A lone phenylalanine, set among mostly charged and polar side chains, distinguished the binding site on the target, a DNA-binding transcriptional regulator of the MarR family. A helical minibinder of 71 residues was mutated against this surface. All structures and changes in binding described here were computed predictions, not measurements.

The target sequence was: MKAASRQVQFDELIHAPIRLRICASLAPLQWAEFAQLRDALEVADSVLSKHLKQLSEAGYVEVERFSKGGRSHVRVALTRNGRKAYIGHVAALRAMTDETT

The starting binder sequence was: SPELDAAGKAFLRSLGEDARDAFEIFVAAKKPYPPDELDEDEVEEDLRNFAADFGGTPEKYRILFDYLRRQ

The predicted pose of the binder on its target:
Amino acid sequence: MKAASRQVQFDELIHAPIRLRICASLAPLQWAEFAQLRDALEVADSVLSKHLKQLSEAGYVEVERFSKGGRSHVRVALTRNGRKAYIGHVAALRAMTDETT
Amino acid sequence: SPELDAAGKAFLRSLGEDARDAFEIFVAAKKPYPPDELDEDEVEEDLRNFAADFGGTPEKYRILFDYLRRQ
């Protein structure tokens, strides 16, 4: 029997602790600056960079350079596909926890 | 030369796309901060993380870091 139209689907890439937290932080936003994410997650720049590349390779985030105050900065946003995958993953987690107590 | 020498260029070419892309994001994230505002202990830790994750040495990544910041 087919799953409901909710598109509930566990996502192994998103489920890693740091990548899940990246998606959760981006979900309520249009975008966030790299430094804002780093500070919220309390991780090293190299760690954040690596996970953003993995999410970008999957098509789940866009990483964009922009100019602010005459200096190059980095901002990050969930793509449409990334947001759908994140919502589907959260739904899968909720279903699992509702069933296992 | 203060630019990327042949060994540095070879190292850059030897990096897989994942390593190169992640490193370029990292360098871009450091660009808002002038050199005198960078915490060198934090940069050294980041370079060690790249070497551990993707191979090479922190010293080779330092050469790339200094070069790429000027781009």
């Amino acid at each position: 029997m087919k799953a409901a139209s909710r598109q509930v689907q566990f996502d192994e890439l998103i489920h890693a602790p740091i990548r899940l937290r990246i998606c959760a932080s981006l979900a309520p936003l249009q975008w966030a600056e790299f430094a804002q994410l780093r500070d919220a997650l309390e991780v090293a720049d190299s760690v954040l960079s690596k996970h953003l590349k993995q999410l970008s390779e999957a098509g789940y985030v866009e990483v964009e350079r922009f100019s602010k105050g005459g200096r190059s900065h980095v901002r990050v946003a969930l793509t449409r596909n990334g947001r759908k995958a994140y919502i589907g993953h959260v739904a899968a987690l909720r279903a699992m926890t509702d069933e296992t107590t | 030369s203060p630019e990327l020498d042949a060994a540095g260029k070879a190292f850059l070419r030897s990096l897989g796309e994942d390593a190169r892309d992640a490193f370029e994001i990292f360098v871009a994230a450091k660009k808002p901060y002038p050199p005198d505002e960078l915490d060198e202990d934090e940069v050294e830790e980041d370079l060690r993380n790249f070497a551990a994750d993707f191979g090479g040495t922190p010293e080779k990544y330092r050469i790339l870091f200094d070069y790429l910041r000027r781009q």

In the starting complex, the binder's second helix laid Ile25 and Ala29 against that phenylalanine, target Phe34. From the same helix, Asp18 and Asp21 formed salt bridges with target Lys53, and Lys30 paired with target Asp45. The third helix hydrogen-bonded to target Ser46 through Asp46 and Asn49, and met target Lys50 through Asp53 and Phe54.

The first design combined Phe26Tyr and Ala28Ile in the second helix and, according to the model, probably had far lower affinity than the starting binder. Tyr26 lay against target Asp45 and Ser46 but lacked the backbone hydrogen bond to target Ser49. Ile28 pressed on target Arg65, Ser72 and Val74, a patch the alanine had only grazed. Added bulk at either position may have been responsible.

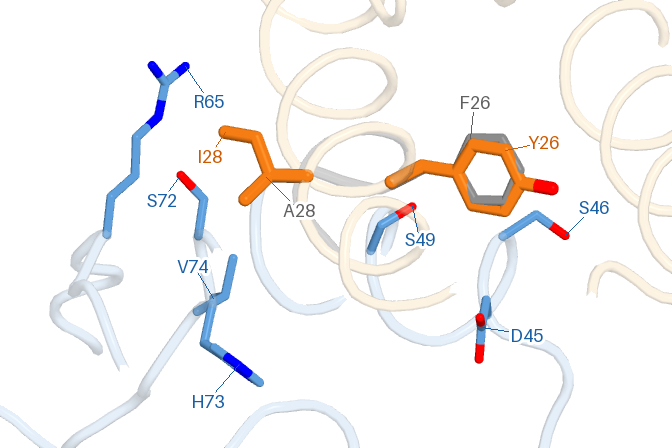
Phe26Tyr and Ala28Ile near target Asp45, Ser46, Ser49, Arg65, Ser72 and Val74, with old side chains gray, new ones orange and target residues blue. Each close-up shows one of several predicted models, with close polar atoms joined by dashes; a bond that most other predictions lack is treated as absent in the text.

The binder with Arg69Tyr, in the fourth helix, was a stronger predicted hit than the starting design. The arginine had made no lasting contact, whereas the tyrosine brushed target Arg71, and binder Lys31 gained a backbone hydrogen bond to that residue. Removing a positive charge may have eased the approach of the target arginine. The mutation was carried forward.

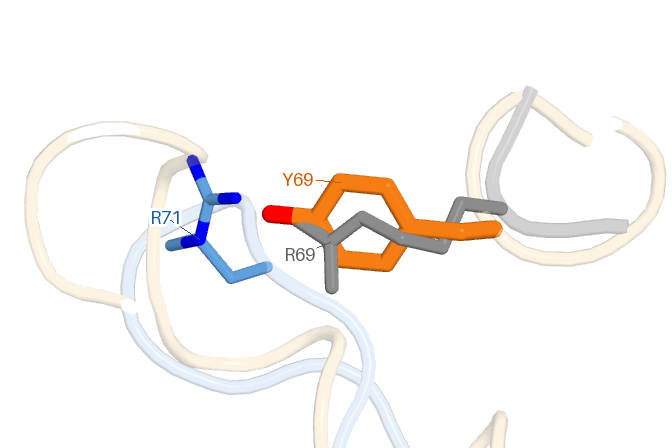
Arg69Tyr beside target Arg71.

Relative to the best design so far, Phe26Ile with Phe50Tyr greatly weakened the predicted association. Phe26 had rested on target Asp45 and Ser46, and Phe50 had reached the same serine from the third helix. The mutant could not be placed reliably on the target, so its contacts offered no explanation.

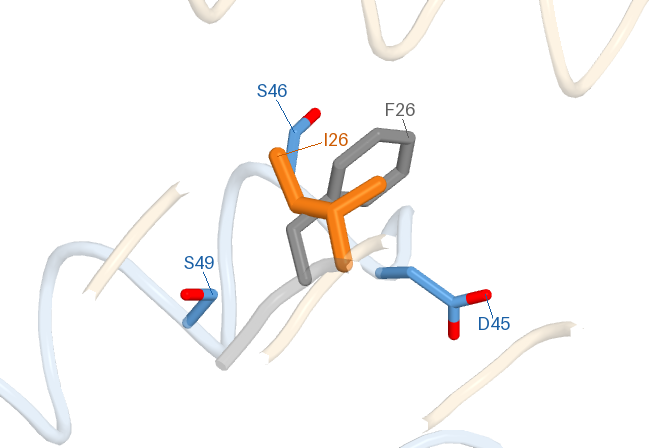
Phe26Ile with target Asp45, Ser46 and Ser49.

When Pro32Asp was modeled at the end of the second helix, the complex was destabilized. The aspartate kept the proline's contact with target His73 and added Ser72, but the backbone hydrogen bonds from binder positions 31 and 32 to target Arg71 disappeared. Its carboxylate also lay near target Glu33, suggesting a cost from charge repulsion.

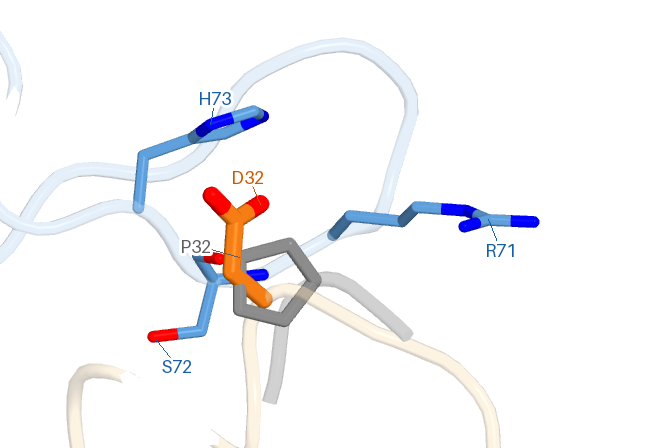
Pro32Asp with target Arg71, Ser72 and His73.

Per the model, Ala29Val in the second helix probably lowered affinity sharply. The valine still touched target Phe34 and also reached Asp45 and Val74, yet binder Ile25 left target Lys53, and binder Lys31 and Pro34 lost contacts with target Arg71. A branched side chain in this close-fitting position appeared to wedge the surfaces apart.

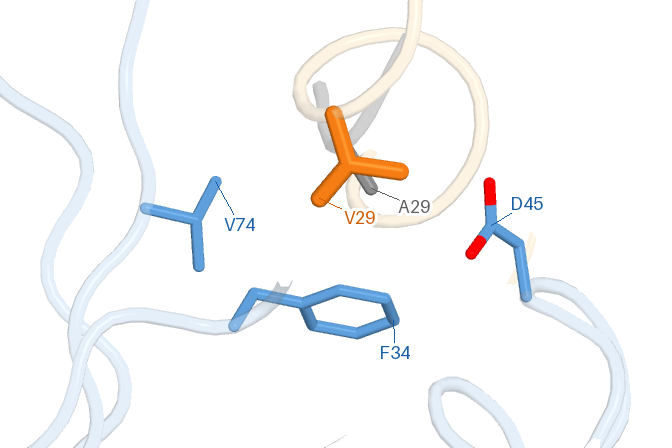
Ala29Val among target Phe34, Asp45 and Val74.

The binder with Pro34Asp, in the loop after the second helix, and Asp46Asn, in the third, was a much weaker predicted hit than the best design so far. Asp34 formed a salt bridge with target Arg71, where the proline had simply rested, and Asn46 preserved the hydrogen bonds to target Ser46. However, binder Asp18 lost its salt bridge to target Lys53, while binder Lys30 and Glu42 came near like charges on target Arg38 and Asp45, respectively. These wider changes may have outweighed the new ion pair.

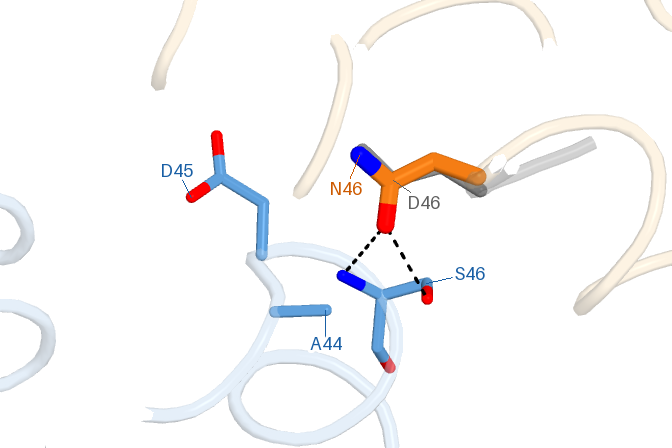
Asp46Asn with target Ala44, Asp45 and Ser46.

Compared with the best design so far, Glu24Gln in the second helix and Phe54Tyr in the third strengthened the predicted association. Their own contacts hardly explained the gain, since position 24 still skimmed target Arg65 and the ring at 54 still lay on target Lys50. Nearby, the backbone hydrogen bond to target Ser49 passed from binder Ala22 to Phe26. Both mutations were kept, their separate contributions unknown.

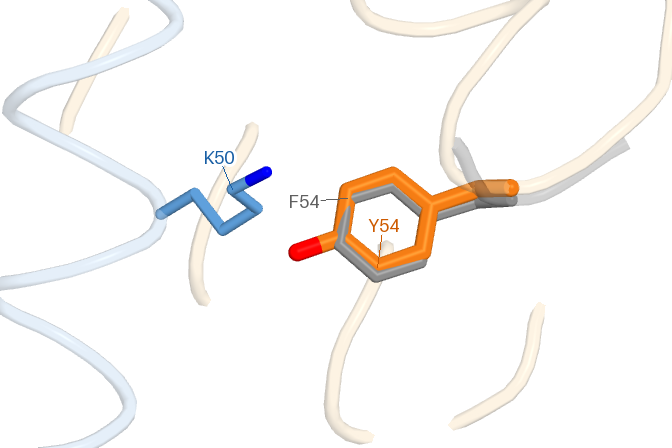
Phe54Tyr beside target Lys50.

When Asp46Glu and Phe50Val were modeled together in the third helix, the complex was strongly destabilized. The longer glutamate bonded to the backbone of target Asp45 and Ser46 but no longer to the serine's side chain, and binder Asn49 lost its bond there too. Valine scarcely reached the serine that the phenyl ring had covered. Together the mutations seemed to loosen the fit around target Ser46.

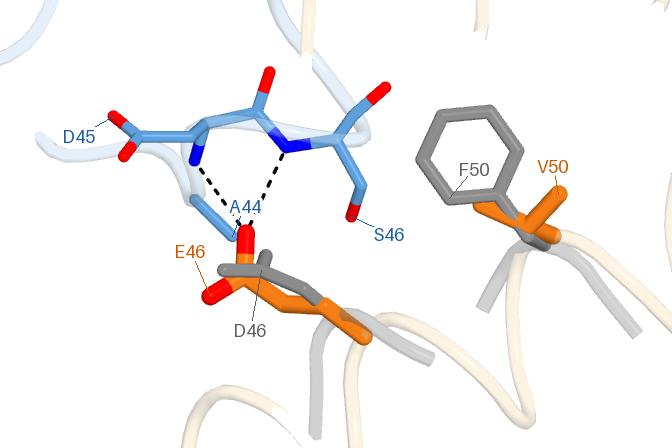
Asp46Glu and Phe50Val with target Ala44, Asp45 and Ser46.

By the model's estimate, Ile25Asn with Lys31Gln, both in the second helix, probably reduced affinity greatly. Ile25 had nestled among target Phe34, Ser49, Lys53 and Val63, and asparagine exchanged all of this for a hydrogen bond to target Arg65. Gln31 removed a positive charge near that arginine and bonded to target Ser72. Lost hydrophobic packing was the likelier cause, although neither mutation was tested alone.

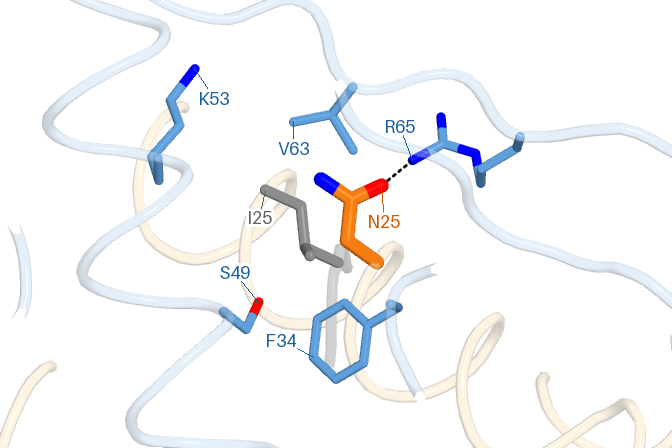
Ile25Asn among target Phe34, Ser49, Lys53, Val63 and Arg65.

The binder carrying Phe50Ser and Asp53Glu in its third helix was predicted to be a far weaker hit than the best design so far. Glu53 maintained the salt bridge to target Lys50, but the small serine made only glancing contact with target Ser46, and binder Tyr54 came away from target Lys50. As with the earlier valine, the result suggested a need for bulk at binder position 50 without isolating it.

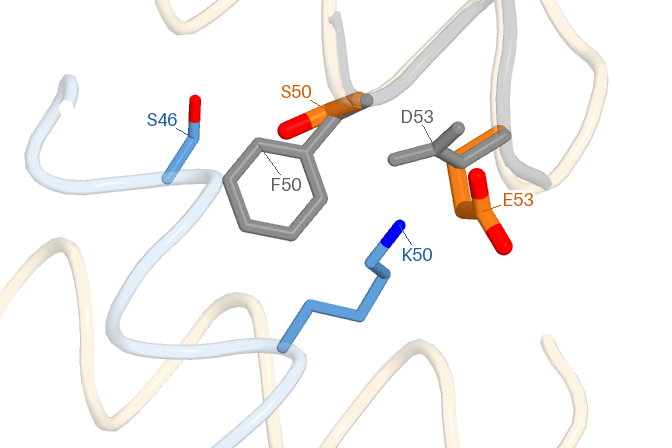
Asp53Glu and Phe50Ser with target Ser46 and Lys50.

Relative to the best design so far, Asp46Ala alone severely weakened the predicted association, and no dependable binding arrangement emerged. Alanine removed a negative charge near target Asp45, but its methyl group could not reproduce the aspartate's hydrogen bonds to the backbone and side chain of target Ser46. Those bonds apparently mattered more than any repulsion.

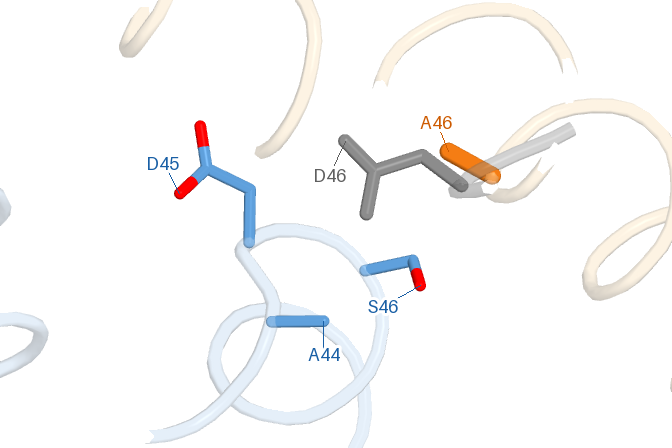
Asp46Ala with target Ala44, Asp45 and Ser46.

When Asp46Asn was modeled by itself, the complex was destabilized, though less than with alanine. The amide retained the hydrogen bonds to target Ser46, but binder Lys30 no longer rested on target Asp45, and binder Glu42 drew near that acidic residue. A carboxylate generally accepts stronger hydrogen bonds than a neutral amide, which could explain why a similar shape was insufficient.

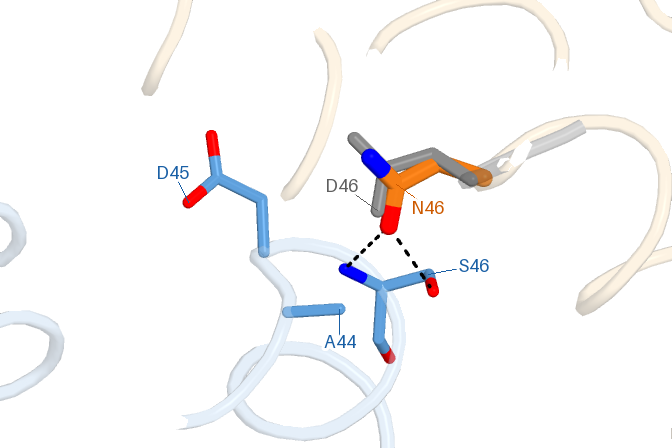
Asp46Asn beside target Ala44, Asp45 and Ser46.

The model indicated that Phe26His with Asp46Asn probably lowered affinity by a wide margin. Its placement was too uncertain to show what became of the former contacts with target Asp45, Ser46 and Ser49. Because Asp46Asn alone had cost less in the same background, the smaller, more polar ring at position 26 likely added to the loss.

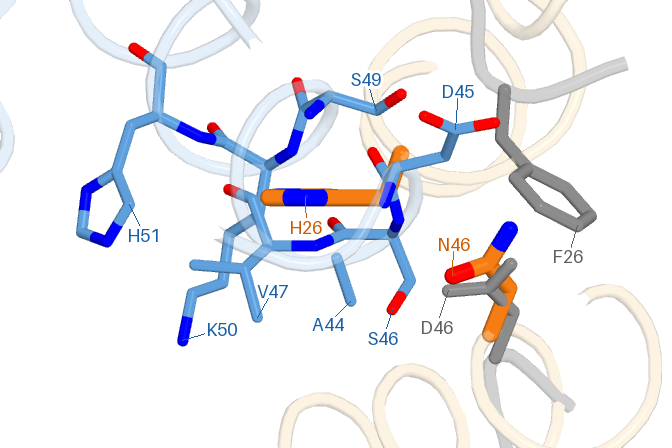
Phe26His and Asp46Asn, superimposed on the earlier design's pose, near target Asp45, Ser46, Ser49 and Lys50.

The binder pairing Ala22Thr, in the second helix, with Asp46Asn was a weaker predicted hit than the best design so far. Threonine lay against target Ser49 and Lys50 instead of Lys53, and binder Asp18 lost its hold on that last lysine. Asn46 again kept its bonds to target Ser46. The outcome resembled that of Asp46Asn alone, giving no sign that threonine compensated.

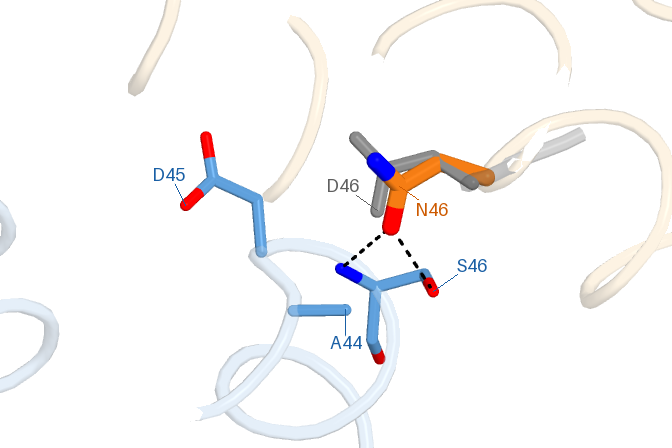
Asp46Asn near target Ala44, Asp45 and Ser46.

Against the best design so far, Lys30Thr in the second helix weakened the computed association greatly. The lysine had lain along target Asp45 and formed a salt bridge with it, whereas the short, neutral threonine hardly reached it. That positive charge may have been especially useful because binder Asp46 also sat close to the target's carboxylate.

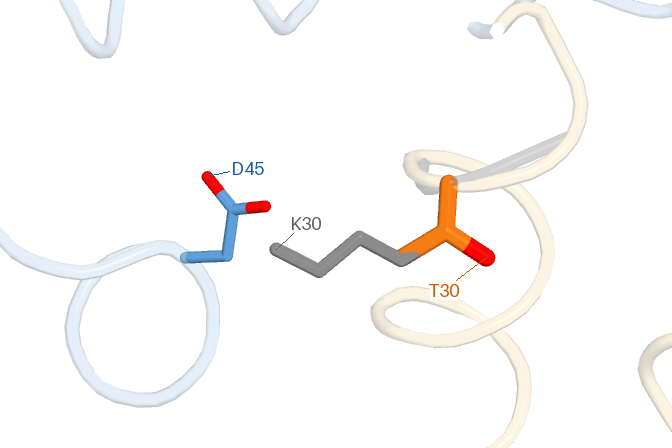
Lys30Thr beside target Asp45.

When Asp18Tyr was modeled near the start of the second helix, the complex was destabilized. The ring spread over target Lys53, Gln54 and Glu57 and removed a like-charge pairing with the glutamate, but gave up the salt bridge to the lysine. Although binder Glu17 took over that bridge, binder Ala22 and Ile25 lost contact with target Lys53. The aspartate may have helped hold this lysine against the helix.

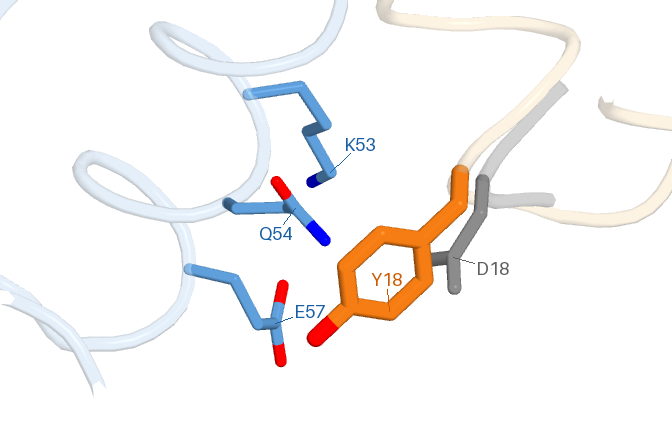
Asp18Tyr with target Lys53, Gln54 and Glu57.

Per the model, Pro32Ser at the end of the second helix, together with Tyr61Trp in the fourth, probably boosted affinity. Ser32 touched target Ser72 where the proline had touched His73, while position 61 remained outside the interface. Binder Ala28 settled against target Arg65 and gained a backbone hydrogen bond to target Ser72, and binder Tyr33 bonded to target Arg38, although binder Tyr54 left target Lys50. Serine may have relaxed the backbone without the charge that aspartate had brought, but an indirect effect of tryptophan was also possible. Both mutations were carried forward.

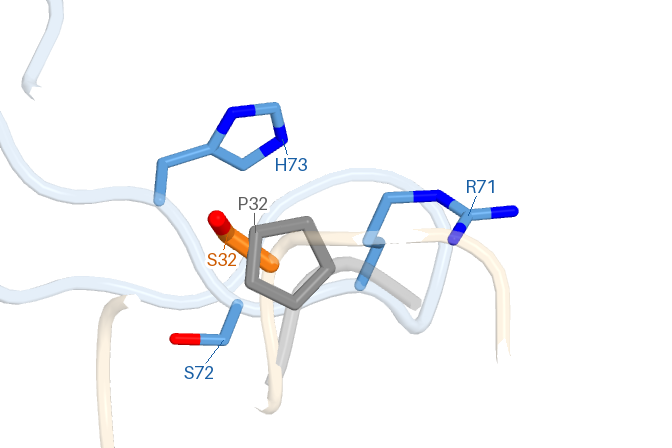
Pro32Ser with target Arg71, Ser72 and His73.

In this new background, the binder with Pro34Asp and Asp46Asn was a weaker predicted hit than the best design so far. Asp34, like the proline it replaced, now only grazed target Arg71. Asn46 kept its bonds to target Ser46 and added one to the backbone of target Asp45, which binder Glu42 again approached. The loss agreed with every earlier replacement of binder Asp46.

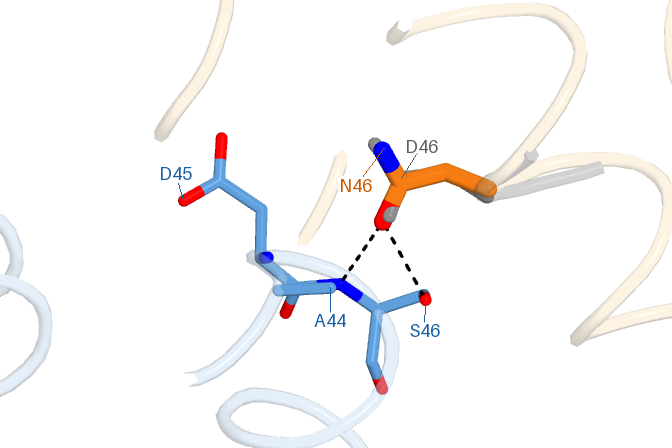
Asp46Asn alongside target Ala44, Asp45 and Ser46.

Relative to the best design so far, Ala22Ser with Phe26Ile weakened the predicted association. Ser22 traded contact with target Lys53 for a backbone hydrogen bond to target Ser49, while Ile26 retained target Asp45 but lost Ser46 and Ser49. Binder Ile25 also shifted from target Ser49 and Lys53 toward Val74. The pair seemed to seat the second helix less well, though neither mutation could be singled out.

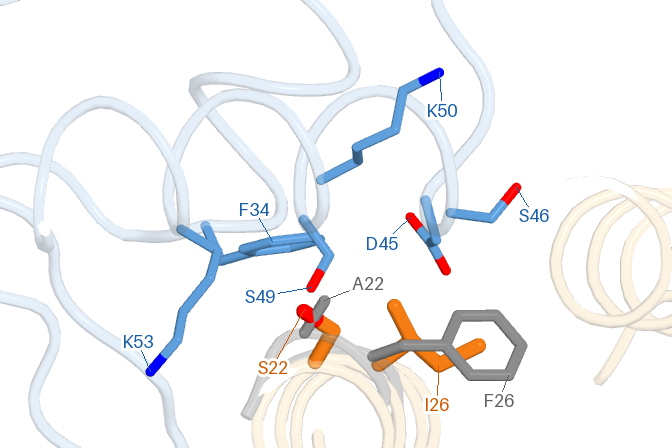
Phe26Ile and Ala22Ser among target Phe34, Asp45, Ser46, Ser49, Lys50 and Lys53.

The best design overall thus carried Glu24Gln, Pro32Ser, Phe54Tyr, Tyr61Trp and Arg69Tyr. It was predicted to bind far better than the starting binder, and its interface was modeled with confidence.

Its sequence was: SPELDAAGKAFLRSLGEDARDAFQIFVAAKKSYPPDELDEDEVEEDLRNFAADYGGTPEKWRILFDYLYRQ

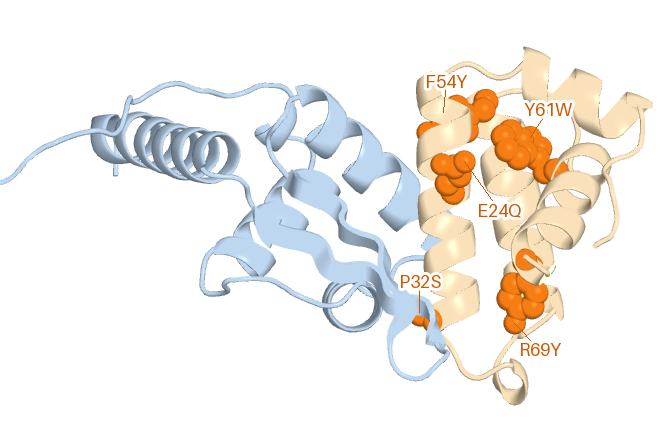
The whole final complex, with the target pale blue, the binder pale orange and the side chains that differ from the start as orange spheres.

Taken together, the predictions favored a binder with a snug hydrophobic center and matched charges around it. At target Phe34, this meant an aliphatic side chain at binder position 25 and a small alanine at 29. Around target Ser46, it meant aspartate at binder position 46, supported by Asn49 and by phenylalanines at 26 and 50, although the evidence for positions 25, 26 and 50 came from paired mutations. Binder Lys30 was favored opposite target Asp45 and binder Asp18 opposite target Lys53, while binder Asp21 and Asp53 supplied further salt bridges to the target lysines.

The predicted gains came from the margins, accompanied by new contacts with target Arg38, Arg65, Arg71 and Ser72, and the favored designs had neutral side chains at binder positions 24, 32 and 69. The predictions disfavored added bulk at 29, an acid at 32, loss of the charges at 18 or 30, and every tested substitute for Asp46, even when the new side chain touched more of the target.